# Minibinder replacements against an antitoxin VbhA domain-containing protein

The target is an antitoxin VbhA domain-containing protein from Micrococcales.

Target sequence: MTLDDLLQSYAAGAVDRAQLVDELVRWNYAPQARPADELDDLLVDPPGSFADVEHALRQGLIDDALFDEVADRIEAEATA

Starting binder sequence: MSRRERRRELRRERRRIIDEMLDELAALAGLSPEEAERRFRFPLLGMDDPREEAAVLARLAKHFPKHREELERIAERFFAKLRALRARQ

Here is the predicted structure of the unmutated complex.
């Protein structure tokens, strides 16, 4: 199951909110690519980076409260 | 306001700034909001790092060959907003 599949499953009602939060907190995110030079205009973020979660928030698939809970938990685990 | 609530507020403000920039870039490019996010999300990587502002602008400029001056005004305004936000952290 890809990160996009998980997010779409939540949007379709197949995954509940608590399950989505737990999955997103535990998810092994791909690193976001950085362009190597200024001529690189065909790059896209790799699938499964955290940018996909930010995209879902912008599209309204998840709300601010859900996003903030995930971000807070990820940050808390990073500092533990 | 708790430390968590302040962090959430700053995170939401960052998102609002980037969303506003994407909306303005969409209007300049004649794209829908959805197309603009897909097209410009990668060129905007690093826009909240002041060391990367020139690189972000260079990547954006590839998409606006006829509107360089207006693009530069938009980018500088949003870079300034992000710098101000960082100063609050």
């Amino acid at each position: 199951m890809t990160l996009d599949d998980l997010l779409q499953s939540y949007a379709a009602g197949a995954v509940d909110r608590a399950q989505l939060v737990d999955e997103l907190v535990r998810w092994n995110y791909a690193p976001q690519a950085r362009p190597a030079d200024e001529l690189d205009d065909l790059l896209v973020d790799p699938p499964g980076s955290f940018a996909d979660v930010e995209h879902a928030l912008r599209q309204g698939l998840i709300d601010d409260a859900l996003f903030d809970e995930v971000a807070d938990r990820i940050e808390a685990e990073a500092t533990a | 306001m708790s430390r968590r609530e302040r962090r959430r507020e700053l995170r939401r403000e960052r998102r609002r700034i980037i969303d506003e920039m994407l909306d303005e870039l969409a209007a300049l490019a004649g794209l829908s909001p959805e197309e603009a996010e897909r097209r410009f999300r990668f060129p905007l990587l690093g826009m909240d790092d002041p060391r990367e502002e020139a690189a972000v602008l260079a990547r954006l400029a590839k998409h606006f060959p006829k509107h360089r001056e207006e693009l530069e005004r938009i980018a500088e305004r949003f870079f300034a907003k992000l710098r101000a936000l960082r100063a609050r952290q």

All structures and outcomes described here are computational predictions rather than measurements.

## The first helix and the target's acidic patch

Against the parent, initially the starting binder, R11->D with G46->A is predicted to give a poorer binder. Binder R11 forms salt bridges with target D68, D72 and E75, which an aspartate would probably repel, while G46 only grazes target R34. The mutant has no reliable pose, so this explanation remains an inference.

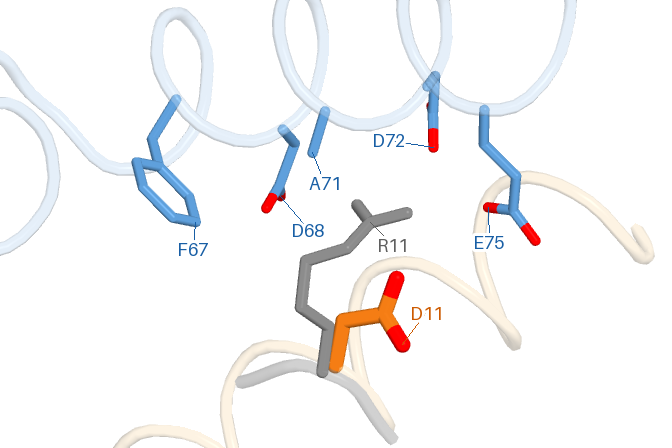
R11->D near target D68, D72 and E75, with the old side chain gray, the new one orange and target residues blue. Each close-up shows one of several predicted models, with close polar atoms joined by dashes; a bond that most other predictions lack is treated as absent in the text.

With E37->V and L45->F, the mutant is expected to roughly match the parent, which is retained. Valine gives up a hydrogen bond to target H55 and a salt bridge to R58, but still touches R58. Phenylalanine turns a marginal contact into packing against target Q32, R34 and P35, possibly offsetting those losses.

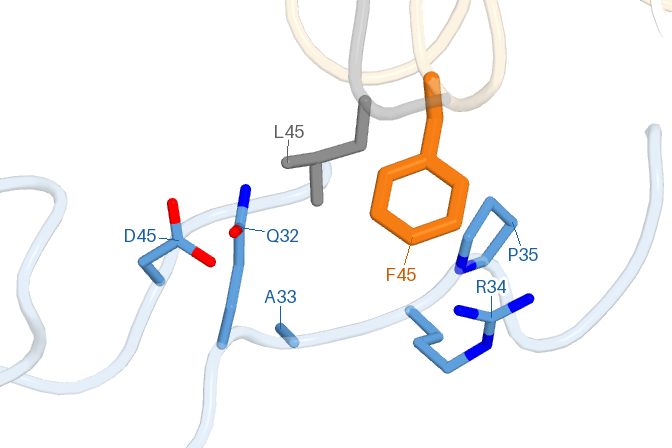
L45->F near target Q32, R34 and P35.

For the R15->M, E52->D mutant, predicted affinity holds about steady, and the parent stays. Methionine keeps contact with target L57 but cannot pair with D64 and D68 as arginine does. Binder D52 gains a salt bridge to target R34, which may compensate, although the pose also shifts.

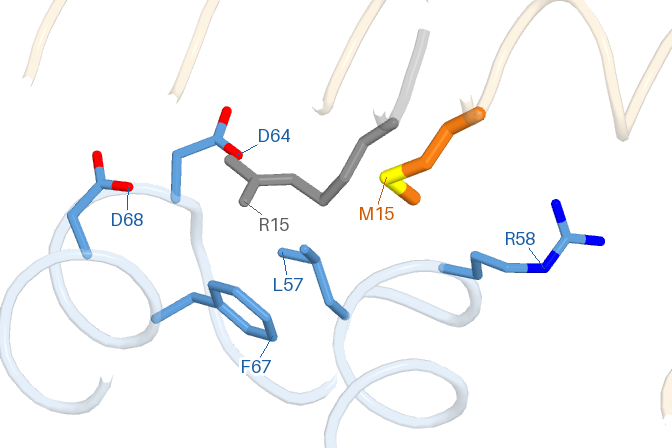
R15->M near target L57, D64 and D68.

Combining R8->M with R15->Y hurts predicted binding. In the parent, binder R8 pairs with target D72, and R15 with D64 and D68. No dependable pose emerges, plausibly because both replacements remove positive charge facing an acidic surface.

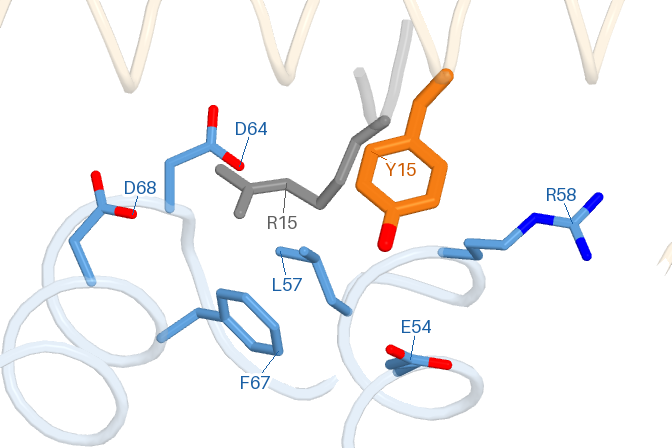
R15->Y near target L57, D64, F67 and D68.

The computed verdict on R7->N with R11->G is detrimental. Both binder arginines pair with target E75, and R11 also reaches D68 and D72. Neither new residue can supply those salt bridges, and glycine may also loosen the helix. The mutant cannot be placed with confidence.

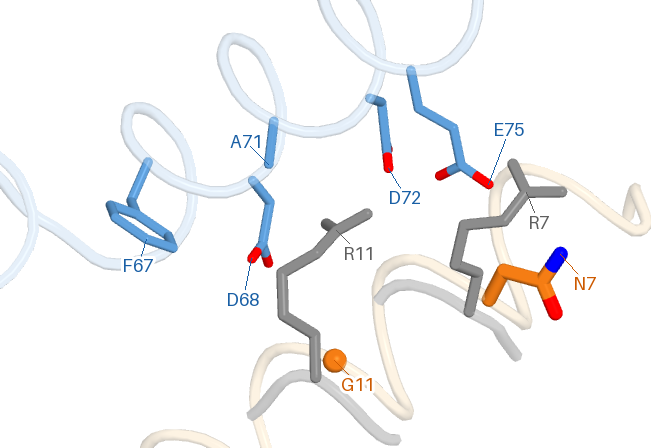
R7->N and R11->G near target D68, D72 and E75.

## The central loop and its flanking helices

Within the binder, F42->I with L82->I increases predicted affinity, and this mutant becomes the parent. The smaller, branched I42 keeps the contacts with target A33, P35, L43 and V44, adding R34 and losing D45. Binder position 82 has no persistent target contact, so a better fit at 42 is the likelier cause.

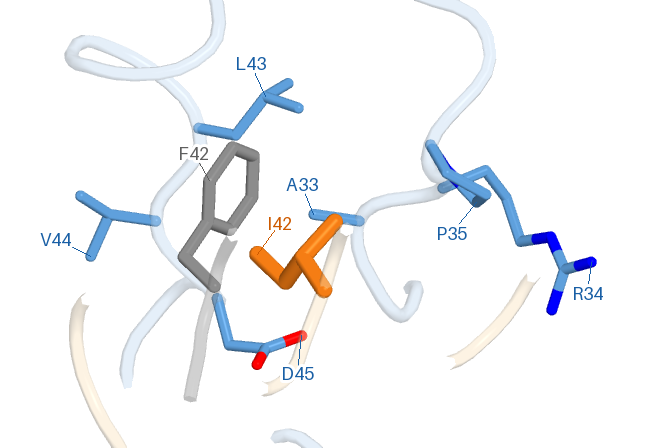
F42->I near target A33, R34, P35, L43 and V44.

Against this new parent, I42->F with F78->Y is predicted to leave the binder poorer. The restored phenylalanine loses target R34 and touches D41 instead, while binder position 78 stays off the interface. This supports isoleucine at 42, though an internal effect of Y78 cannot be excluded.

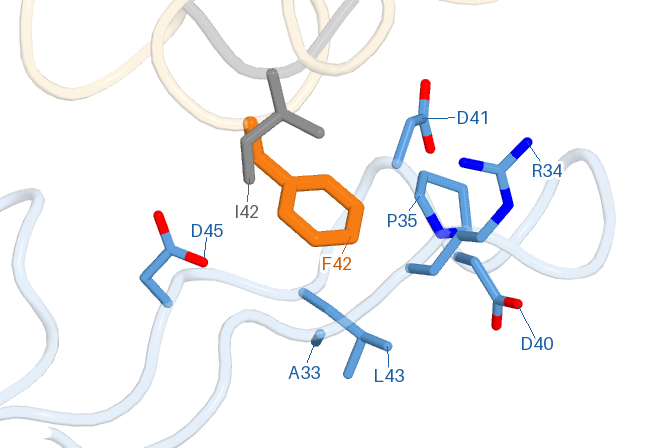
I42->F near target R34, P35 and D41.

If R12->W and R15->K are introduced, the parent is expected to remain the better binder. Tryptophan spreads over target L57, D64 and D68, replacing the salt bridge to D68 with a hydrogen bond. Lysine, although still positive, loses target D64 and F67 and only brushes L57. Charge alone therefore seems not to reproduce the contacts of binder R15.

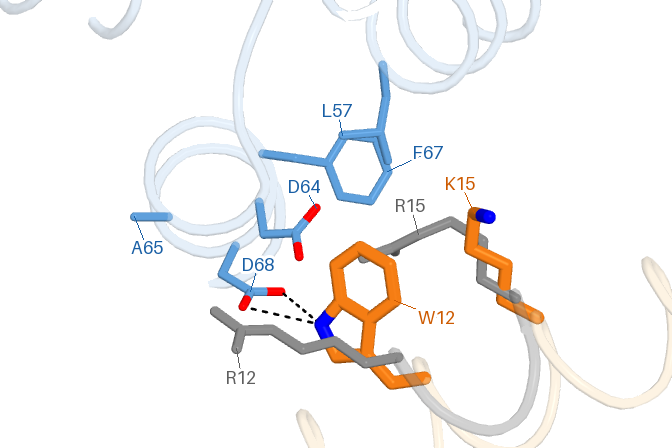
R12->W and R15->K near target L57, D64, F67 and D68.

For the E37->L, R59->Q mutant, modelled affinity barely moves, and neither replacement is kept. Leucine rests against target R58, without the polar bonds to H55 and R58. Binder Q59 exchanges a salt bridge with target D40 for a hydrogen bond to the P35 backbone. Neither original charge appears essential.

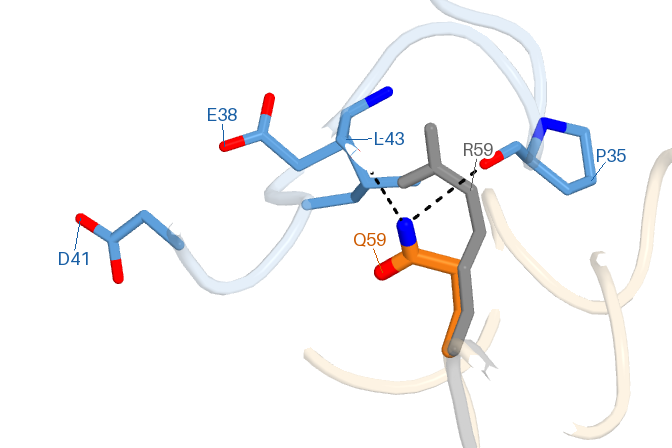
R59->Q near target P35 and L43, with the old binder superposed on the new pose.

The R8->M, K62->S combination hurts modelled binding. Methionine still touches target D68 but loses the salt bridge to D72, and serine forfeits faint contacts with target E38 and D40. The pose shifts, taking binder I42 away from target A33, R34 and P35. Both replacements remove positive charge near acids, a plausible shared cost.

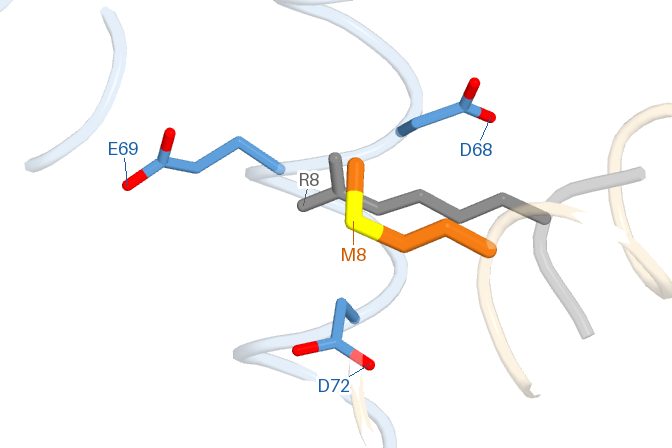
R8->M near target D68 and D72.

P43->E with K62->E is computed to be strongly detrimental. The original binder residues make only glancing contacts, P43 with target P35 and K62 with E38 and D40, and the mutant has no reliable pose. Repulsion from the acidic target, or loss of the proline's restraint on the loop, could be responsible.

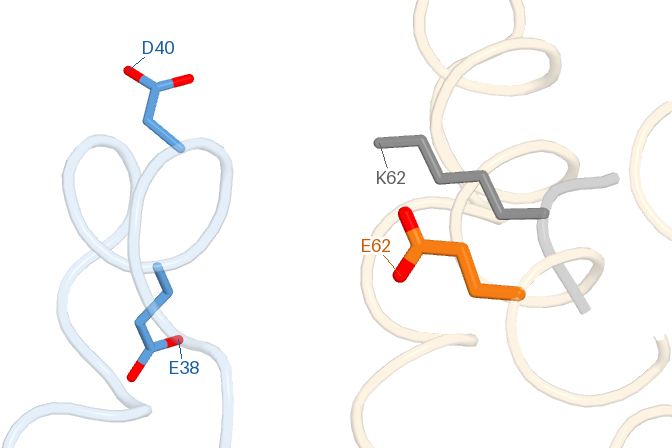
K62->E near target E38 and D40.

## Contacts around target R58 and R34

D19->F with E34->D increases the binder's predicted affinity, and both are carried forward. Binder F19 trades a salt bridge with target R58 for packing on L57 and R58, whose nonpolar portions can suit an aromatic ring. Binder D34 only skims target H55. The loop also rearranges: binder I42 leaves target A33, R34 and P35, while the L44 backbone hydrogen-bonds to target E54. The gain thus cannot be assigned to the ring alone.

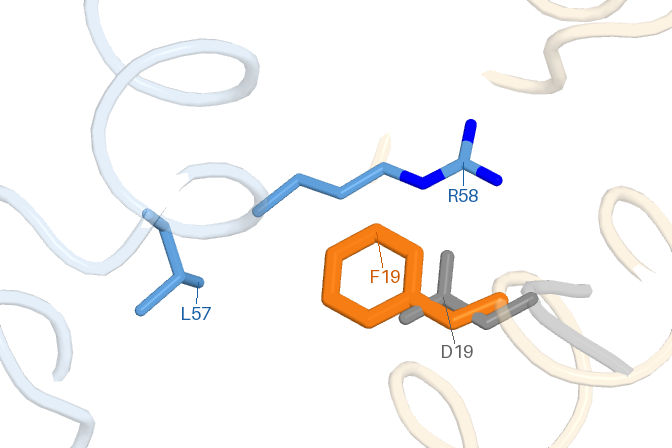
D19->F near target L57 and R58.

Against that parent, R12->Q with E52->Y is predicted to give a better binder, which takes its place. Glutamine holds target D68 through a hydrogen bond instead of a salt bridge. Tyrosine gives up ion pairing with target R34, but packs against R34 and P35 and hydrogen-bonds to the A33 backbone. It plausibly covers the segment that binder I42 has vacated.

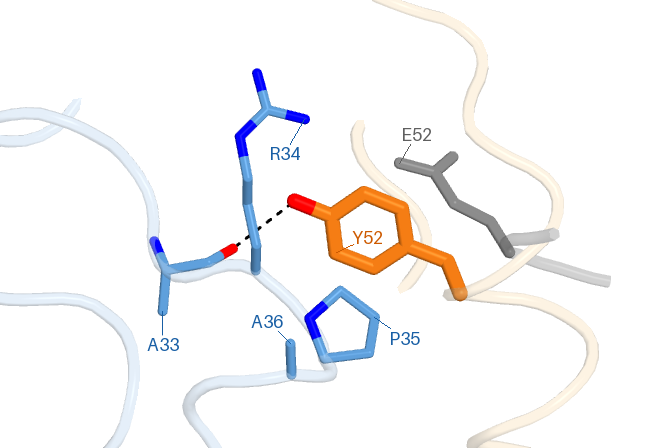
E52->Y near target A33, R34 and P35.

With L28->A and Y52->E, the parent is expected to be by far the better binder. Glutamate restores the salt bridge to target R34 but loses the tyrosine's packing and its bond to the A33 backbone, suggesting that the ring is worth more than the charge. Binder L28 makes no lasting target contact, but shortening it may also weaken the fold.

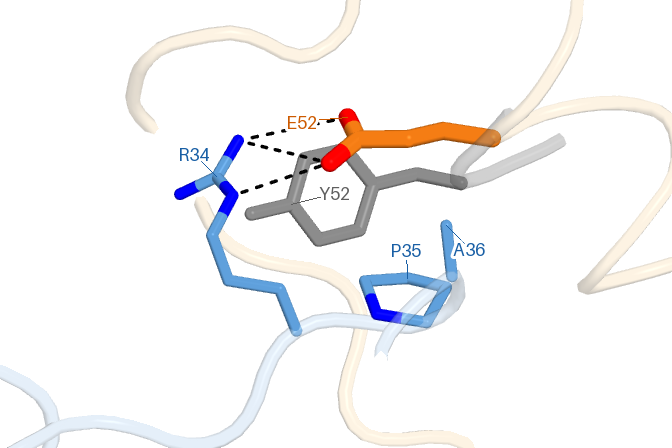
Y52->E near target R34 and P35, with the old binder superposed on the new pose.

## The target's H55 helix and neighbouring surface

For the E37->Q, E69->P mutant, computed affinity is essentially level, so the parent stands. Glutamine still lies against target H55 and R58, with its hydrogen bond moving from H55 to the E54 backbone. Binder position 69 is away from the interface.

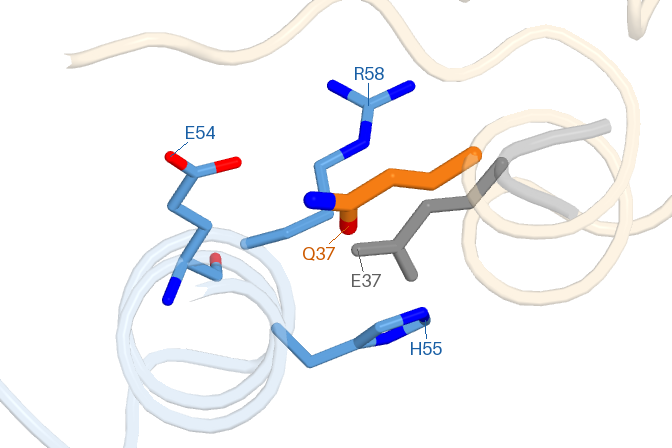
E37->Q near target E54, H55 and R58.

Pairing E9->R with E37->Q is about neutral for predicted binding and is not adopted. Binder Q37 makes the same contacts as in the previous mutant, and R9 finds no stable partner on the target. Extra positive charge apparently does little unless it faces an acid.

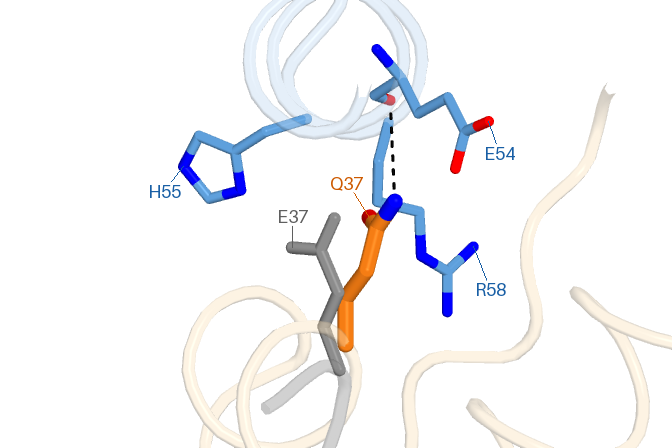
E37->Q beside target E54, H55 and R58.

The computed verdict on R11->Q with E37->D is strongly detrimental. Binder D37 preserves the contacts with target H55 and R58. Q11, in contrast, loses the salt bridges to target D68, D72 and E75, only grazing D68, and the pose shifts. Since position 37 tolerates other replacements, the missing arginine is the likelier cause.

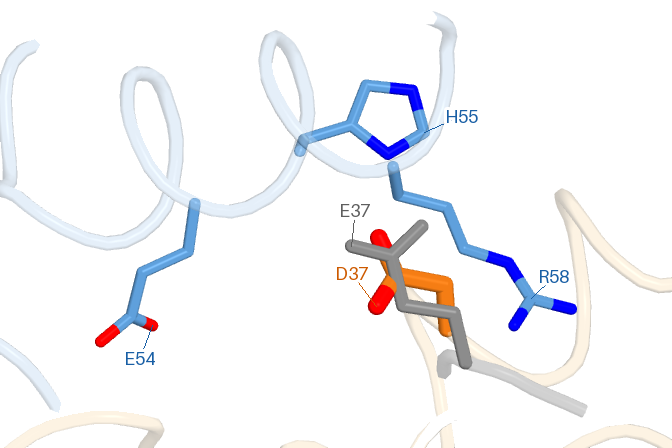
E37->D near target H55 and R58.

R8->N with L45->I greatly decreases the binder's predicted affinity. Asparagine loses target D68 and D72. Binder L45, which in this parent lies against target F50, A71, I74 and E75 and hydrogen-bonds to E54 through its backbone, gives way to an isoleucine touching only F50 and F67. Branching near the backbone may fit poorly here, but the pose shifts and either replacement could be responsible.

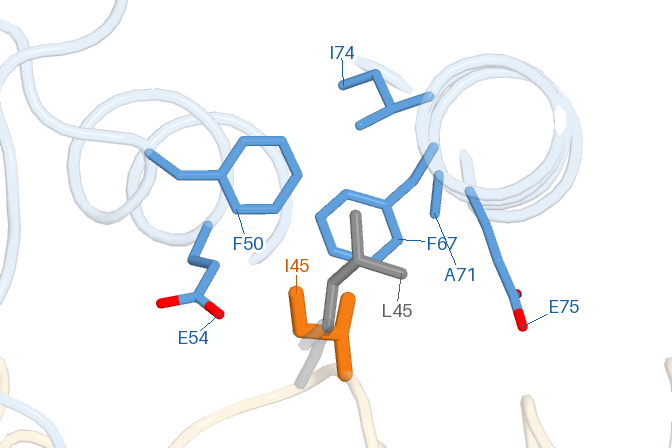
L45->I near target F50, E54, F67, A71 and I74.

## The interface as a whole

The best design carries R12->Q, D19->F, E34->D, F42->I, E52->Y and L82->I. It is predicted to bind far better than the starting binder, with a confidently modelled interface.

Final binder sequence: MSRRERRRELRQERRRIIFEMLDELAALAGLSPDEAERRFRIPLLGMDDPRYEAAVLARLAKHFPKHREELERIAERFFAKIRALRARQ

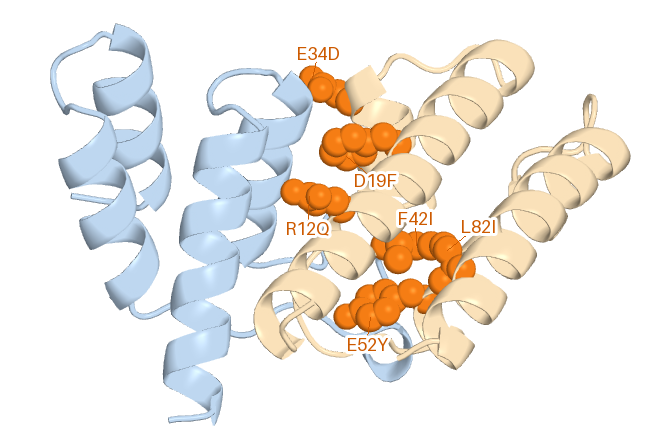
The final complex, with the target pale blue, the binder pale orange and side chains that differ from the start as orange spheres.

The predictions favor arginines on the binder's first helix facing target D64, D68, D72 and E75. R11 and R8 appear most important, since every mutant lacking either fares worse, although always alongside a second replacement. R15 adds salt bridges, and neutral glutamine suffices at 12.

They also favor aromatic packing at binder 19, against target L57 and R58, and at 52, against target R34 and P35. In the loop, binder R41 pairs with target D45 and E54, L44 and L45 bond to E54 through their backbones, and L45 covers the nonpolar patch around target F50 and I74. Isoleucine is preferred to phenylalanine at 42 in the earlier pose, while position 37 accepts polar or aliphatic side chains.

The changes to avoid, on these predictions, are removing the arginines that face the acidic patch, introducing acids at binder 11 or 62, and trading Y52 for a salt bridge. Replacing binder L28, P43 or L45 also calls for caution, though their individual effects are unresolved.